# Minibinder design against a viral A-type inclusion protein from Sphingobacteriaceae

Target sequence: MKKTALLALLAGILYSCSGNSSQETGADTAQTQDEAKQLFSRVIAVHDEVMTYERMILENRAKLDSIAKLDLPSPVKDSAILLSKNLTVAENAMSDWMHKFEPDYSAKSKGEAIKYLTAEESKIKKVDTLTKNAIRASWEFYTKYKK

Starting binder: SASRREAARNALNFLIYIFYYKLTRSGELTEEKLELLERGMETDDLDEKLAALEALVALKESEGVEVSDIIADMIEDIRRAIAQ

In silico complex, binder last:
């Protein structure tokens, strides 16, 4: 899945173009409705970006576990174990977010929905950063010891 | 070319995964619901993913649990995007 999924969901402005709000993009009420939908679309896009890393987590964890079994100095093996654990932590952070996220915001006022979705976008972006950092660190370690 | 269908795939996957994790936590994940969700997660076919999700919604409705207007609107938008 591509980062353009974020833009495609925010180009769900398509979404507003297919709906009434595209005709009143300047109105406060229309802006507030569009804003919650735009936020939700951004949350979905970040979630989908993070989900694209699942295969890389699995592969990198397997590579690190293999290095941890080699006859190497303890600090190198300890680093492989720690990096493998960090990949698992990132994967669990995503699972935890999915358990807690509430996609049904219909009972919230428009302002409360925007506040909630803004906070959730921030949380899932932190999961994205955590995941990217864990993958990058594991890949850099692996390439050093693959020779 | 197919950006609308890709957005539909993303929204389908999102809803399927969110329902899976929420039902697991709530203890409401029956064998029938699990089979639907696993079918939706494992297939690459958009029509099959949508069918699995719609079957889950119908099952929840038969139990007296209606999905919100927000979720219903997402599913309708997905249906339109798949149908072109």
């Amino acid at each position: 899945m591509k980062k353009t999924a974020l833009l495609a969901l925010l180009a769900g402005i398509l979404y507003s173009c297919s709906g009434n709000s595209s005709q009143e993009t300047g109105a406060d009420t229309a802006q507030t409705q569009d804003e919650a939908k735009q936020l939700f679309s951004r949350v979905i896009a970040v979630h989908d970006e993070v989900m694209t890393y699942e295969r890389m987590i699995l592969e990198n964890r397997a590579k690190l576990d293999s290095i941890a079994k080699l006859d190497l100095p303890s600090p190198v093996k300890d680093s492989a174990i720690l990096l493998s654990k960090n990949l698992t932590v990132a994967e669990n952070a995503m699972s935890d977010w999915m358990h807690k996220f509430e996609p049904d915001y219909s009972a919230k006022s428009k302002g409360e929905a925007i506040k909630y979705l803004t906070a959730e976008e921030s949380k899932i972006k932190k999961v994205d950063t955590l995941t990217k950092n864990a993958i990058r660190a594991s890949w850099e370690f692996y390439t050093k010891y693959k020779k | 070319s197919a950006s609308r269908r890709e957005a539909a795939r993303n929204a389908l996957n999102f809803l399927i995964y969110i329902f899976y994790y929420k039902l697991t936590r709530s203890g409401e994940l029956t064998e029938e619901k699990l089979e639907l969700l696993e079918r939706g997660m494992e297939t690459d076919d958009l029509d099959e993913k949508l069918a699995a999700l719609e079957a889950l919604v119908a099952l929840k409705e038969s139990e007296g649990v209606e999905v919100s207007d927000i979720i219903a609107d997402m599913i309708e938008d997905i249906r339109r995007a798949i149908a072109q």

All structures and outcomes here were computed, not measured, with each effect drawn from a comparison of predicted interfaces.

## Helix 1 and its neighbours

The first candidate made the binder replacements N13E and F14L. N13 had no steady contact, while F14 lay against target F40, I44, H47, W97 and F101. Benchmarked against the starting design, the initial baseline, it ranked far lower for predicted binding. It could not be placed reliably. Leucine may have underfilled this largely aromatic patch, or E13 may have repelled target D48.

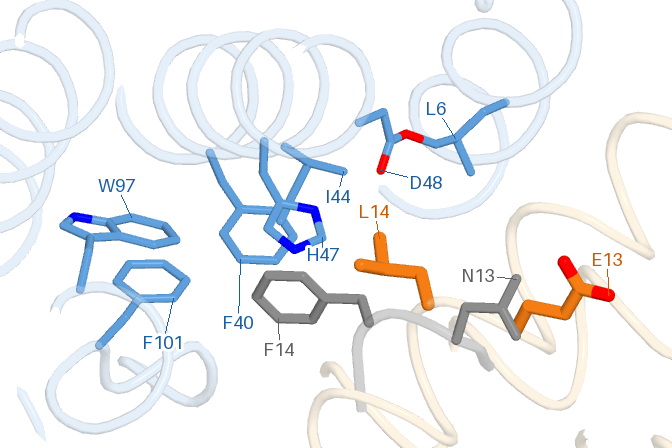
F14L and N13E near target F40, I44, H47, D48, W97 and F101, with old side chains gray, new ones orange and target residues blue. Here and below, any dashes link polar atoms that lie close in one sampled model; the text goes by what most predictions agree on, which may be fewer bonds.

T24S and E31D, in helices 1 and 2, replaced residues with no steady target contact. The variant was predicted to keep its affinity. The binder shifted, but both positions stayed free of lasting contacts, which probably made these conservative changes harmless.

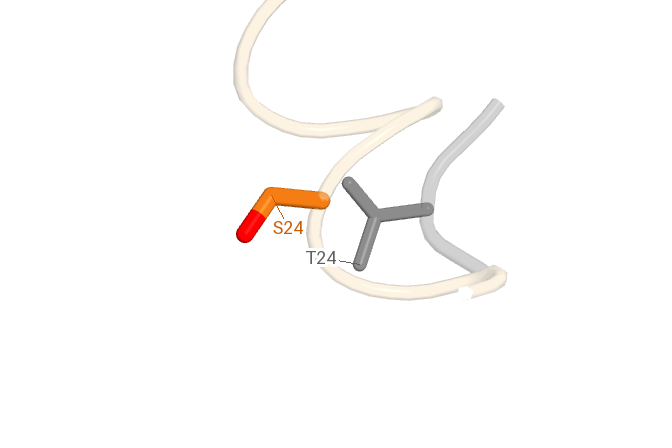
T24S, with no target residue close enough to draw.

Next came E6W and K22T. E6 had no steady partner, whereas K22 hydrogen-bonded to the backbone of target F101, formed a salt bridge with E102 and touched P103. With the pair introduced, modelled binding declined sharply, and the binder's position became uncertain. Short, neutral threonine probably could not reach that target loop, though W6 may also have mattered.

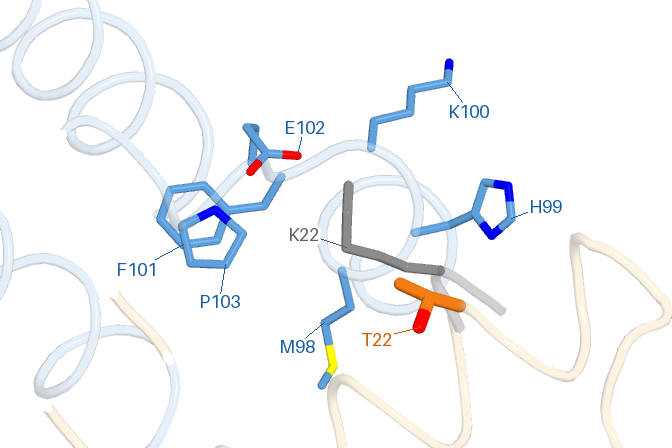
K22T beside target residues M98 through P103.

## Helices 1 and 4 together

K22R altered the same loop-binding lysine, and I70Y replaced a helix 4 residue resting on target Y105 and S106. Together they produced a large loss in predicted binding. No dependable complex emerged. Arginine kept the charge, so its shape or the tyrosine's added bulk and hydroxyl may have been responsible.

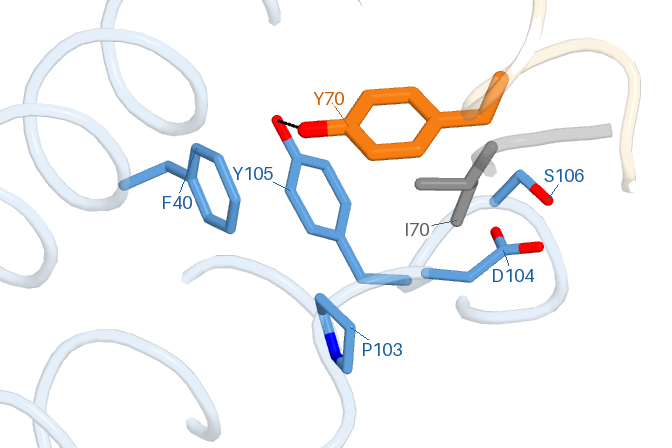
I70Y near target F40 and P103 through S106.

R25N was paired with S68H. R25 had a salt bridge to target D96 and a hydrogen bond to H99, and S68, in the loop before helix 4, hydrogen-bonded to target D104. Against the baseline, this candidate ranked far lower for computed binding. Its placement was unreliable, possibly because polar contacts at separate sites were disturbed at once.

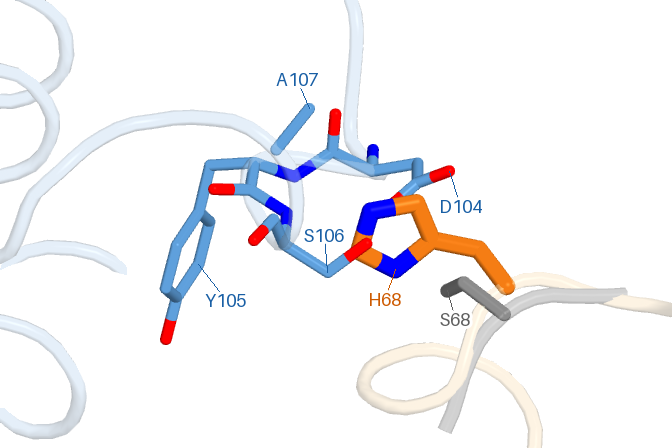
S68H, overlaid on the earlier pose, near target D104 through A107.

Y17F and D77V changed a tyrosine touching target M51 and an aspartate hydrogen-bonded to target Y15. The variant was predicted to lose much of its affinity. It found no convincing position. Both replacements removed hydrogen-bonding groups, but their effects could not be separated.

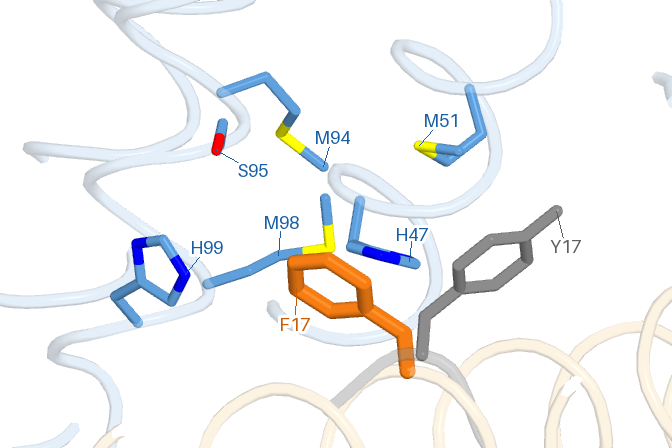
Y17F, overlaid on the earlier pose, near target H47, M51 and M98.

Y17D and I70F revisited the contacts with target M51 and with Y105 and S106, respectively. When they were introduced, predicted binding improved, and this became the baseline. In a shifted pose, D17 hydrogen-bonded to target H47 and touched M98. F70 spread across target A5, F40 and P103 through S106, while binder S68 no longer leaned on D104. A new polar anchor and a broader nonpolar contact could each have helped.

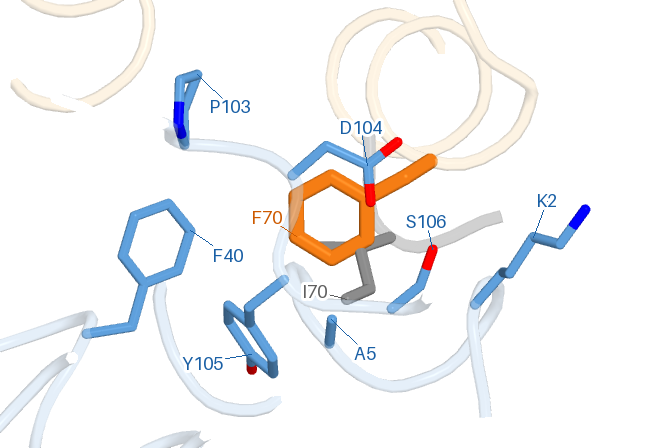
I70F among target A5, F40 and P103 through S106.

## The target-facing side of helix 1

F14Q and R25L replaced the ring in the target's aromatic patch, now also touching P103, and the arginine contacting target D96 and H99. They produced no net change in modelled binding, and the baseline stood. The binder sat differently, however, with Q14 against target M56 and L25 lacking a steady partner. The tie therefore said little about whether the original site tolerated glutamine.

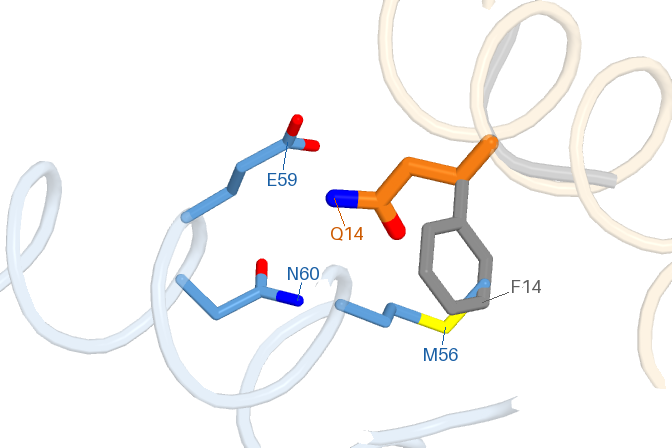
F14Q near target M56, E59 and N60, with the old binder overlaid on the new pose.

E6R and N10R changed a residue without steady contacts and one touching target D48. Benchmarked against the baseline, the variant ranked far higher for predicted binding, and both were carried forward. The pose shifted, yet R6 had no steady partner and R10 simply touched D48. Added positive charge near that acid may have helped, but the contacts did not explain so large a gain.

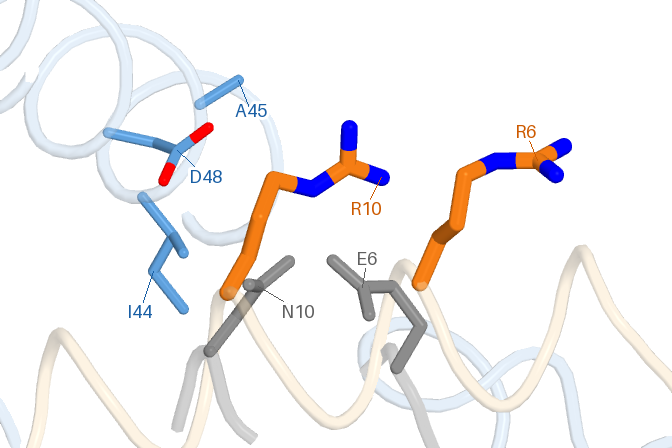
N10R and E6R with target I44, A45 and D48.

R10W and K22E replaced the arginine on target D48 and the lysine bound to target E102 and the backbone of H99 and F101. The candidate was expected to lose affinity heavily. No trustworthy arrangement was found. E22 could have repelled E102, and W10 could have crowded D48.

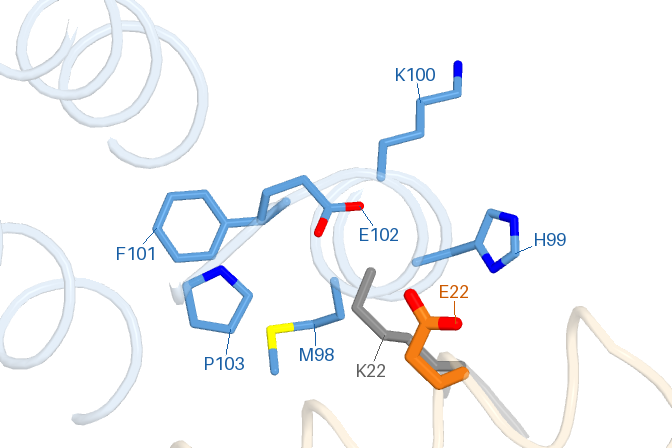
K22E, overlaid on the earlier pose, beside target M98 through P103.

## Contacts around the target's P103 loop and helical face

I18T and F70W changed the residue on target M98 and the ring covering target F40 and P103 through S106. With both introduced, computed binding fell steeply. T18 only grazed M98 and P103, and W70 lost Y105 and S106. The shifted binder gained a salt bridge from R10 to target D48, but F14 left target W97 and I71 left P103. Poorer nonpolar fit probably outweighed the new charge pair.

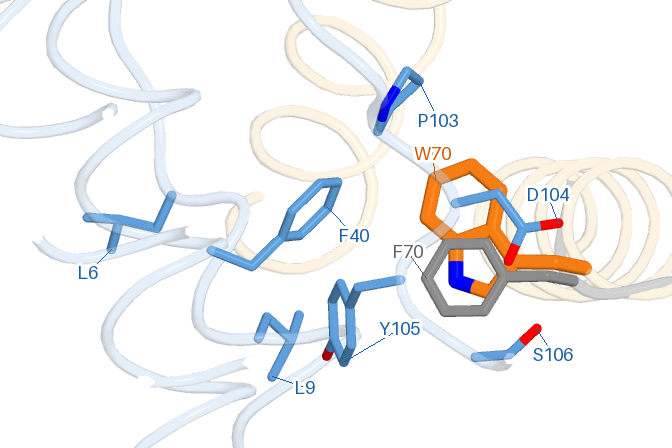
F70W near target F40 and P103 through S106.

R10N and D17Y restored starting residues in place of the arginine on target D48 and the aspartate hydrogen-bonded to target H47. This produced a large predicted loss in binding. N10 still touched D48, but Y17 lay on target M51 and M98 without the H47 bond, and binder F70 slipped off P103. This suggested that R6 and F70 alone could not sustain the earlier gains.

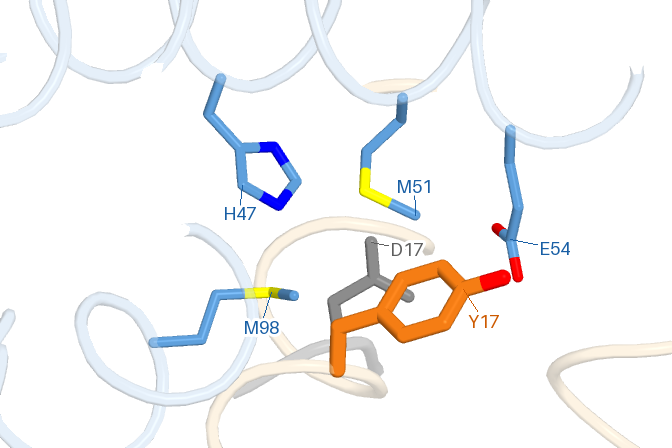
D17Y near target H47, M51, E54 and M98.

I18Y and R25D replaced the isoleucine on target M98 and the arginine contacting target S95, D96 and H99. The variant ranked above the baseline for predicted binding and took its place. Y18 rested on target P103, and D25 hydrogen-bonded to H99. As the binder shifted, N13 bonded to target D48, R10 reached A45, and F14 traded F40 and W97 for M98, while K22 lost its bond to F101. The gain may have come from this overall reseating.

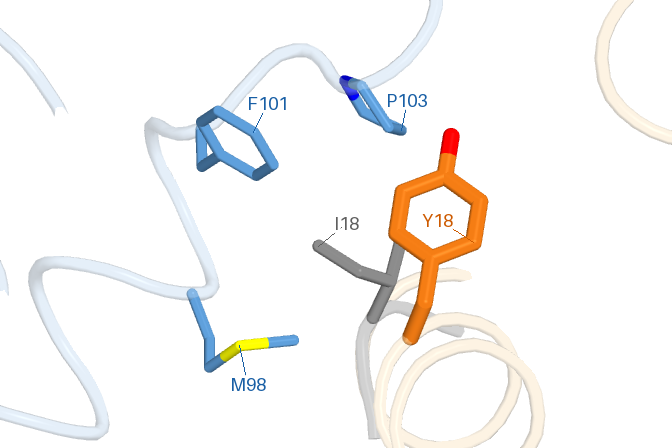
I18Y near target M98, F101 and P103.

## The edge near target A45 and D48

R10E reversed the charge of the residue touching target A45 and D48, while A72L changed one with no steady contact. The variant was predicted to retain its affinity, and the baseline stood. After a shift, E10 kept both contacts despite the like charge of D48, and L72 gained no lasting partner. Positive charge at position 10 thus seemed dispensable in this background.

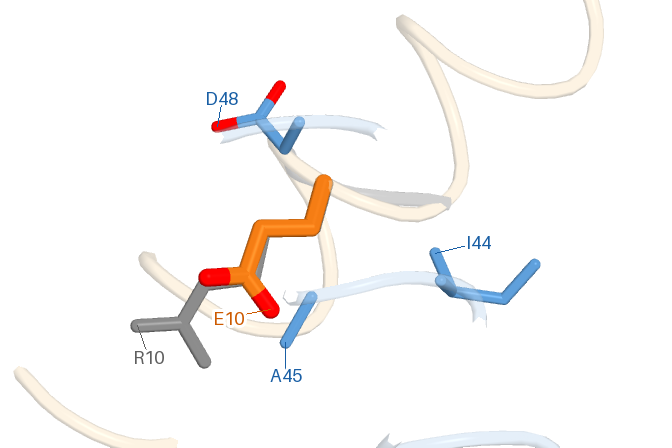
R10E near target I44, A45 and D48, with the old binder overlaid on the new pose.

R10K altered the same arginine, and F14M replaced the ring against target I44, H47, M98, F101 and P103. Modelled binding held steady, and neither was adopted. K10 touched only D48, and M14 met I44, H47, W97 and F101. With the pose shifted, binder N13 reached target M51 as D17 left it, and Y18 hydrogen-bonded to target E102. Flexible, nonpolar methionine apparently filled the patch adequately.

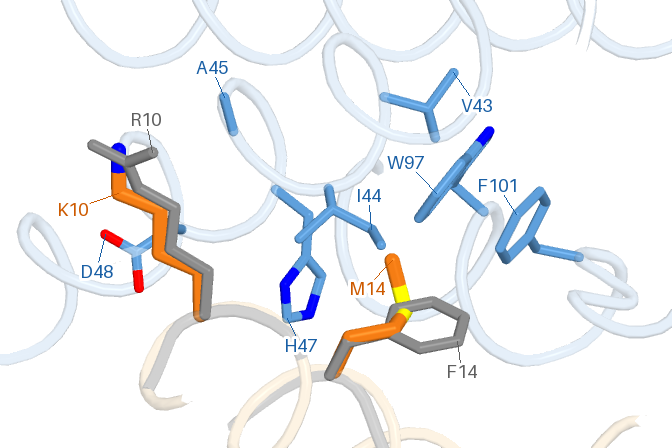
F14M and R10K near target I44, H47, D48, W97 and F101, with the old binder overlaid on the new pose.

R10H again changed the contact with target A45 and D48, while D77E lengthened an acid salt-bridged to target K37. They produced no net change in predicted binding and were not kept. H10 touched I44, A45 and D48, hydrogen-bonding to the last, and E77 preserved the bridge. Both sites seemed to accept alternatives with suitable polar groups.

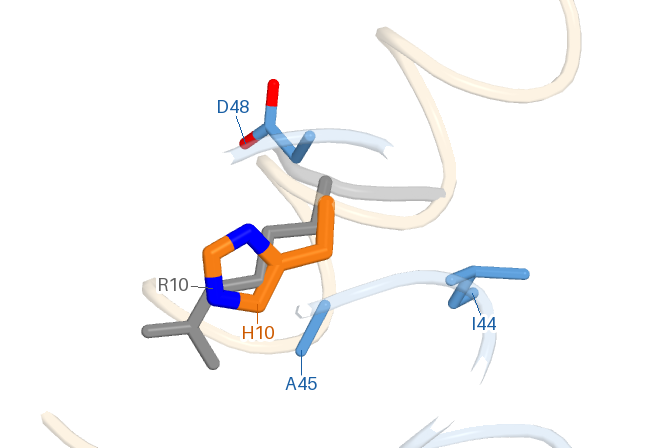
R10H beside target I44, A45 and D48.

## Aromatic contacts from target S95 to Y105

Y21W and F70K replaced rings lying on target S95, M98 and H99, and on F40 and P103 through Y105, respectively. Against the baseline, the candidate ranked far lower for computed binding. W21 lost H99, K70 kept only D104 and Y105, and binder M41 left target M51. New contacts in the shifted pose, including a hydrogen bond from S68 to target D104, did not compensate. Lysine probably covered F40 and P103 poorly, though W21 may have contributed.

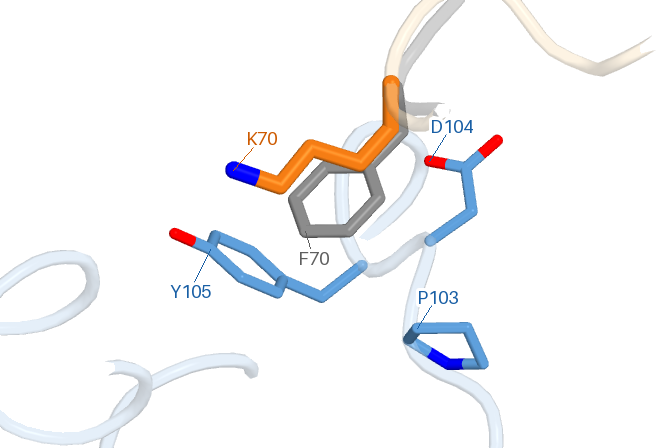
F70K near target P103, D104 and Y105, with the old binder overlaid on the new pose.

Y18F and D25R changed the tyrosine on target P103 and the aspartate hydrogen-bonded to target H99. The variant was predicted to lose affinity. F18 still touched P103, but R25 met H99 without a hydrogen bond, and the shift drew binder M41 off target M51. Losing that bond may have mattered, although the missing tyrosine hydroxyl could not be excluded.

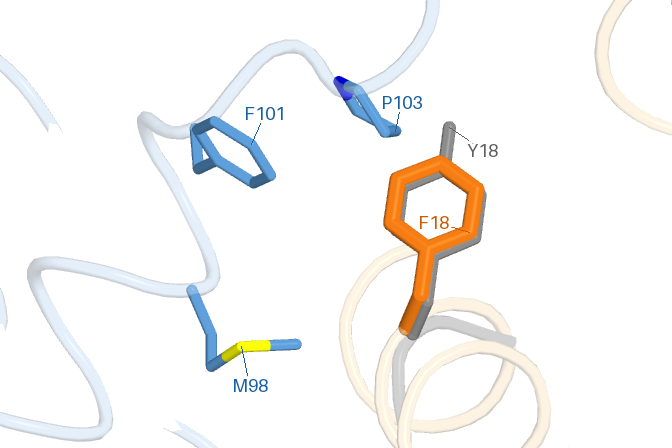
Y18F near target M98, F101 and P103.

## What the target favored

The best design carried E6R, N10R, Y17D, I18Y, R25D and I70F. It had a confidently modelled interface and ranked far above the start for predicted binding.

Final binder: SASRRRAARRALNFLIDYFYYKLTDSGELTEEKLELLERGMETDDLDEKLAALEALVALKESEGVEVSDFIADMIEDIRRAIAQ

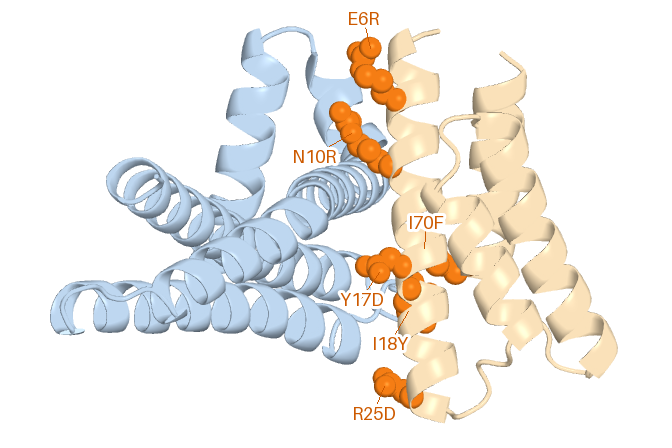
The final complex, with the target pale blue, the binder pale orange and side chains that differ from the start as orange spheres.

Because replacements came in pairs, preferences at single positions remained inferences. The predictions favored a nonpolar core: phenylalanine or methionine at binder position 14 against target I44, H47 and F101, Y18 on target P103, and Y21 on target S95, M98 and H99. Binder F70 covered target F40 and the P103 loop, with M74 also on F40 and M41 on M51.

Around that core, they favored short polar side chains, with binder N13 bonding to target D48, D17 to H47 and D25 to H99. Either acid at position 77 paired with target K37. Position 10 accepted arginine, lysine, histidine or glutamate, and R6 was retained without a clear contact role.

The predictions argued against candidates with an aromatic residue in place of D17, threonine at 18, or tyrosine, tryptophan or lysine at 70. They also favored leaving K22 alone, since every candidate that replaced it fared far worse, although it had no steady contact in the final complex.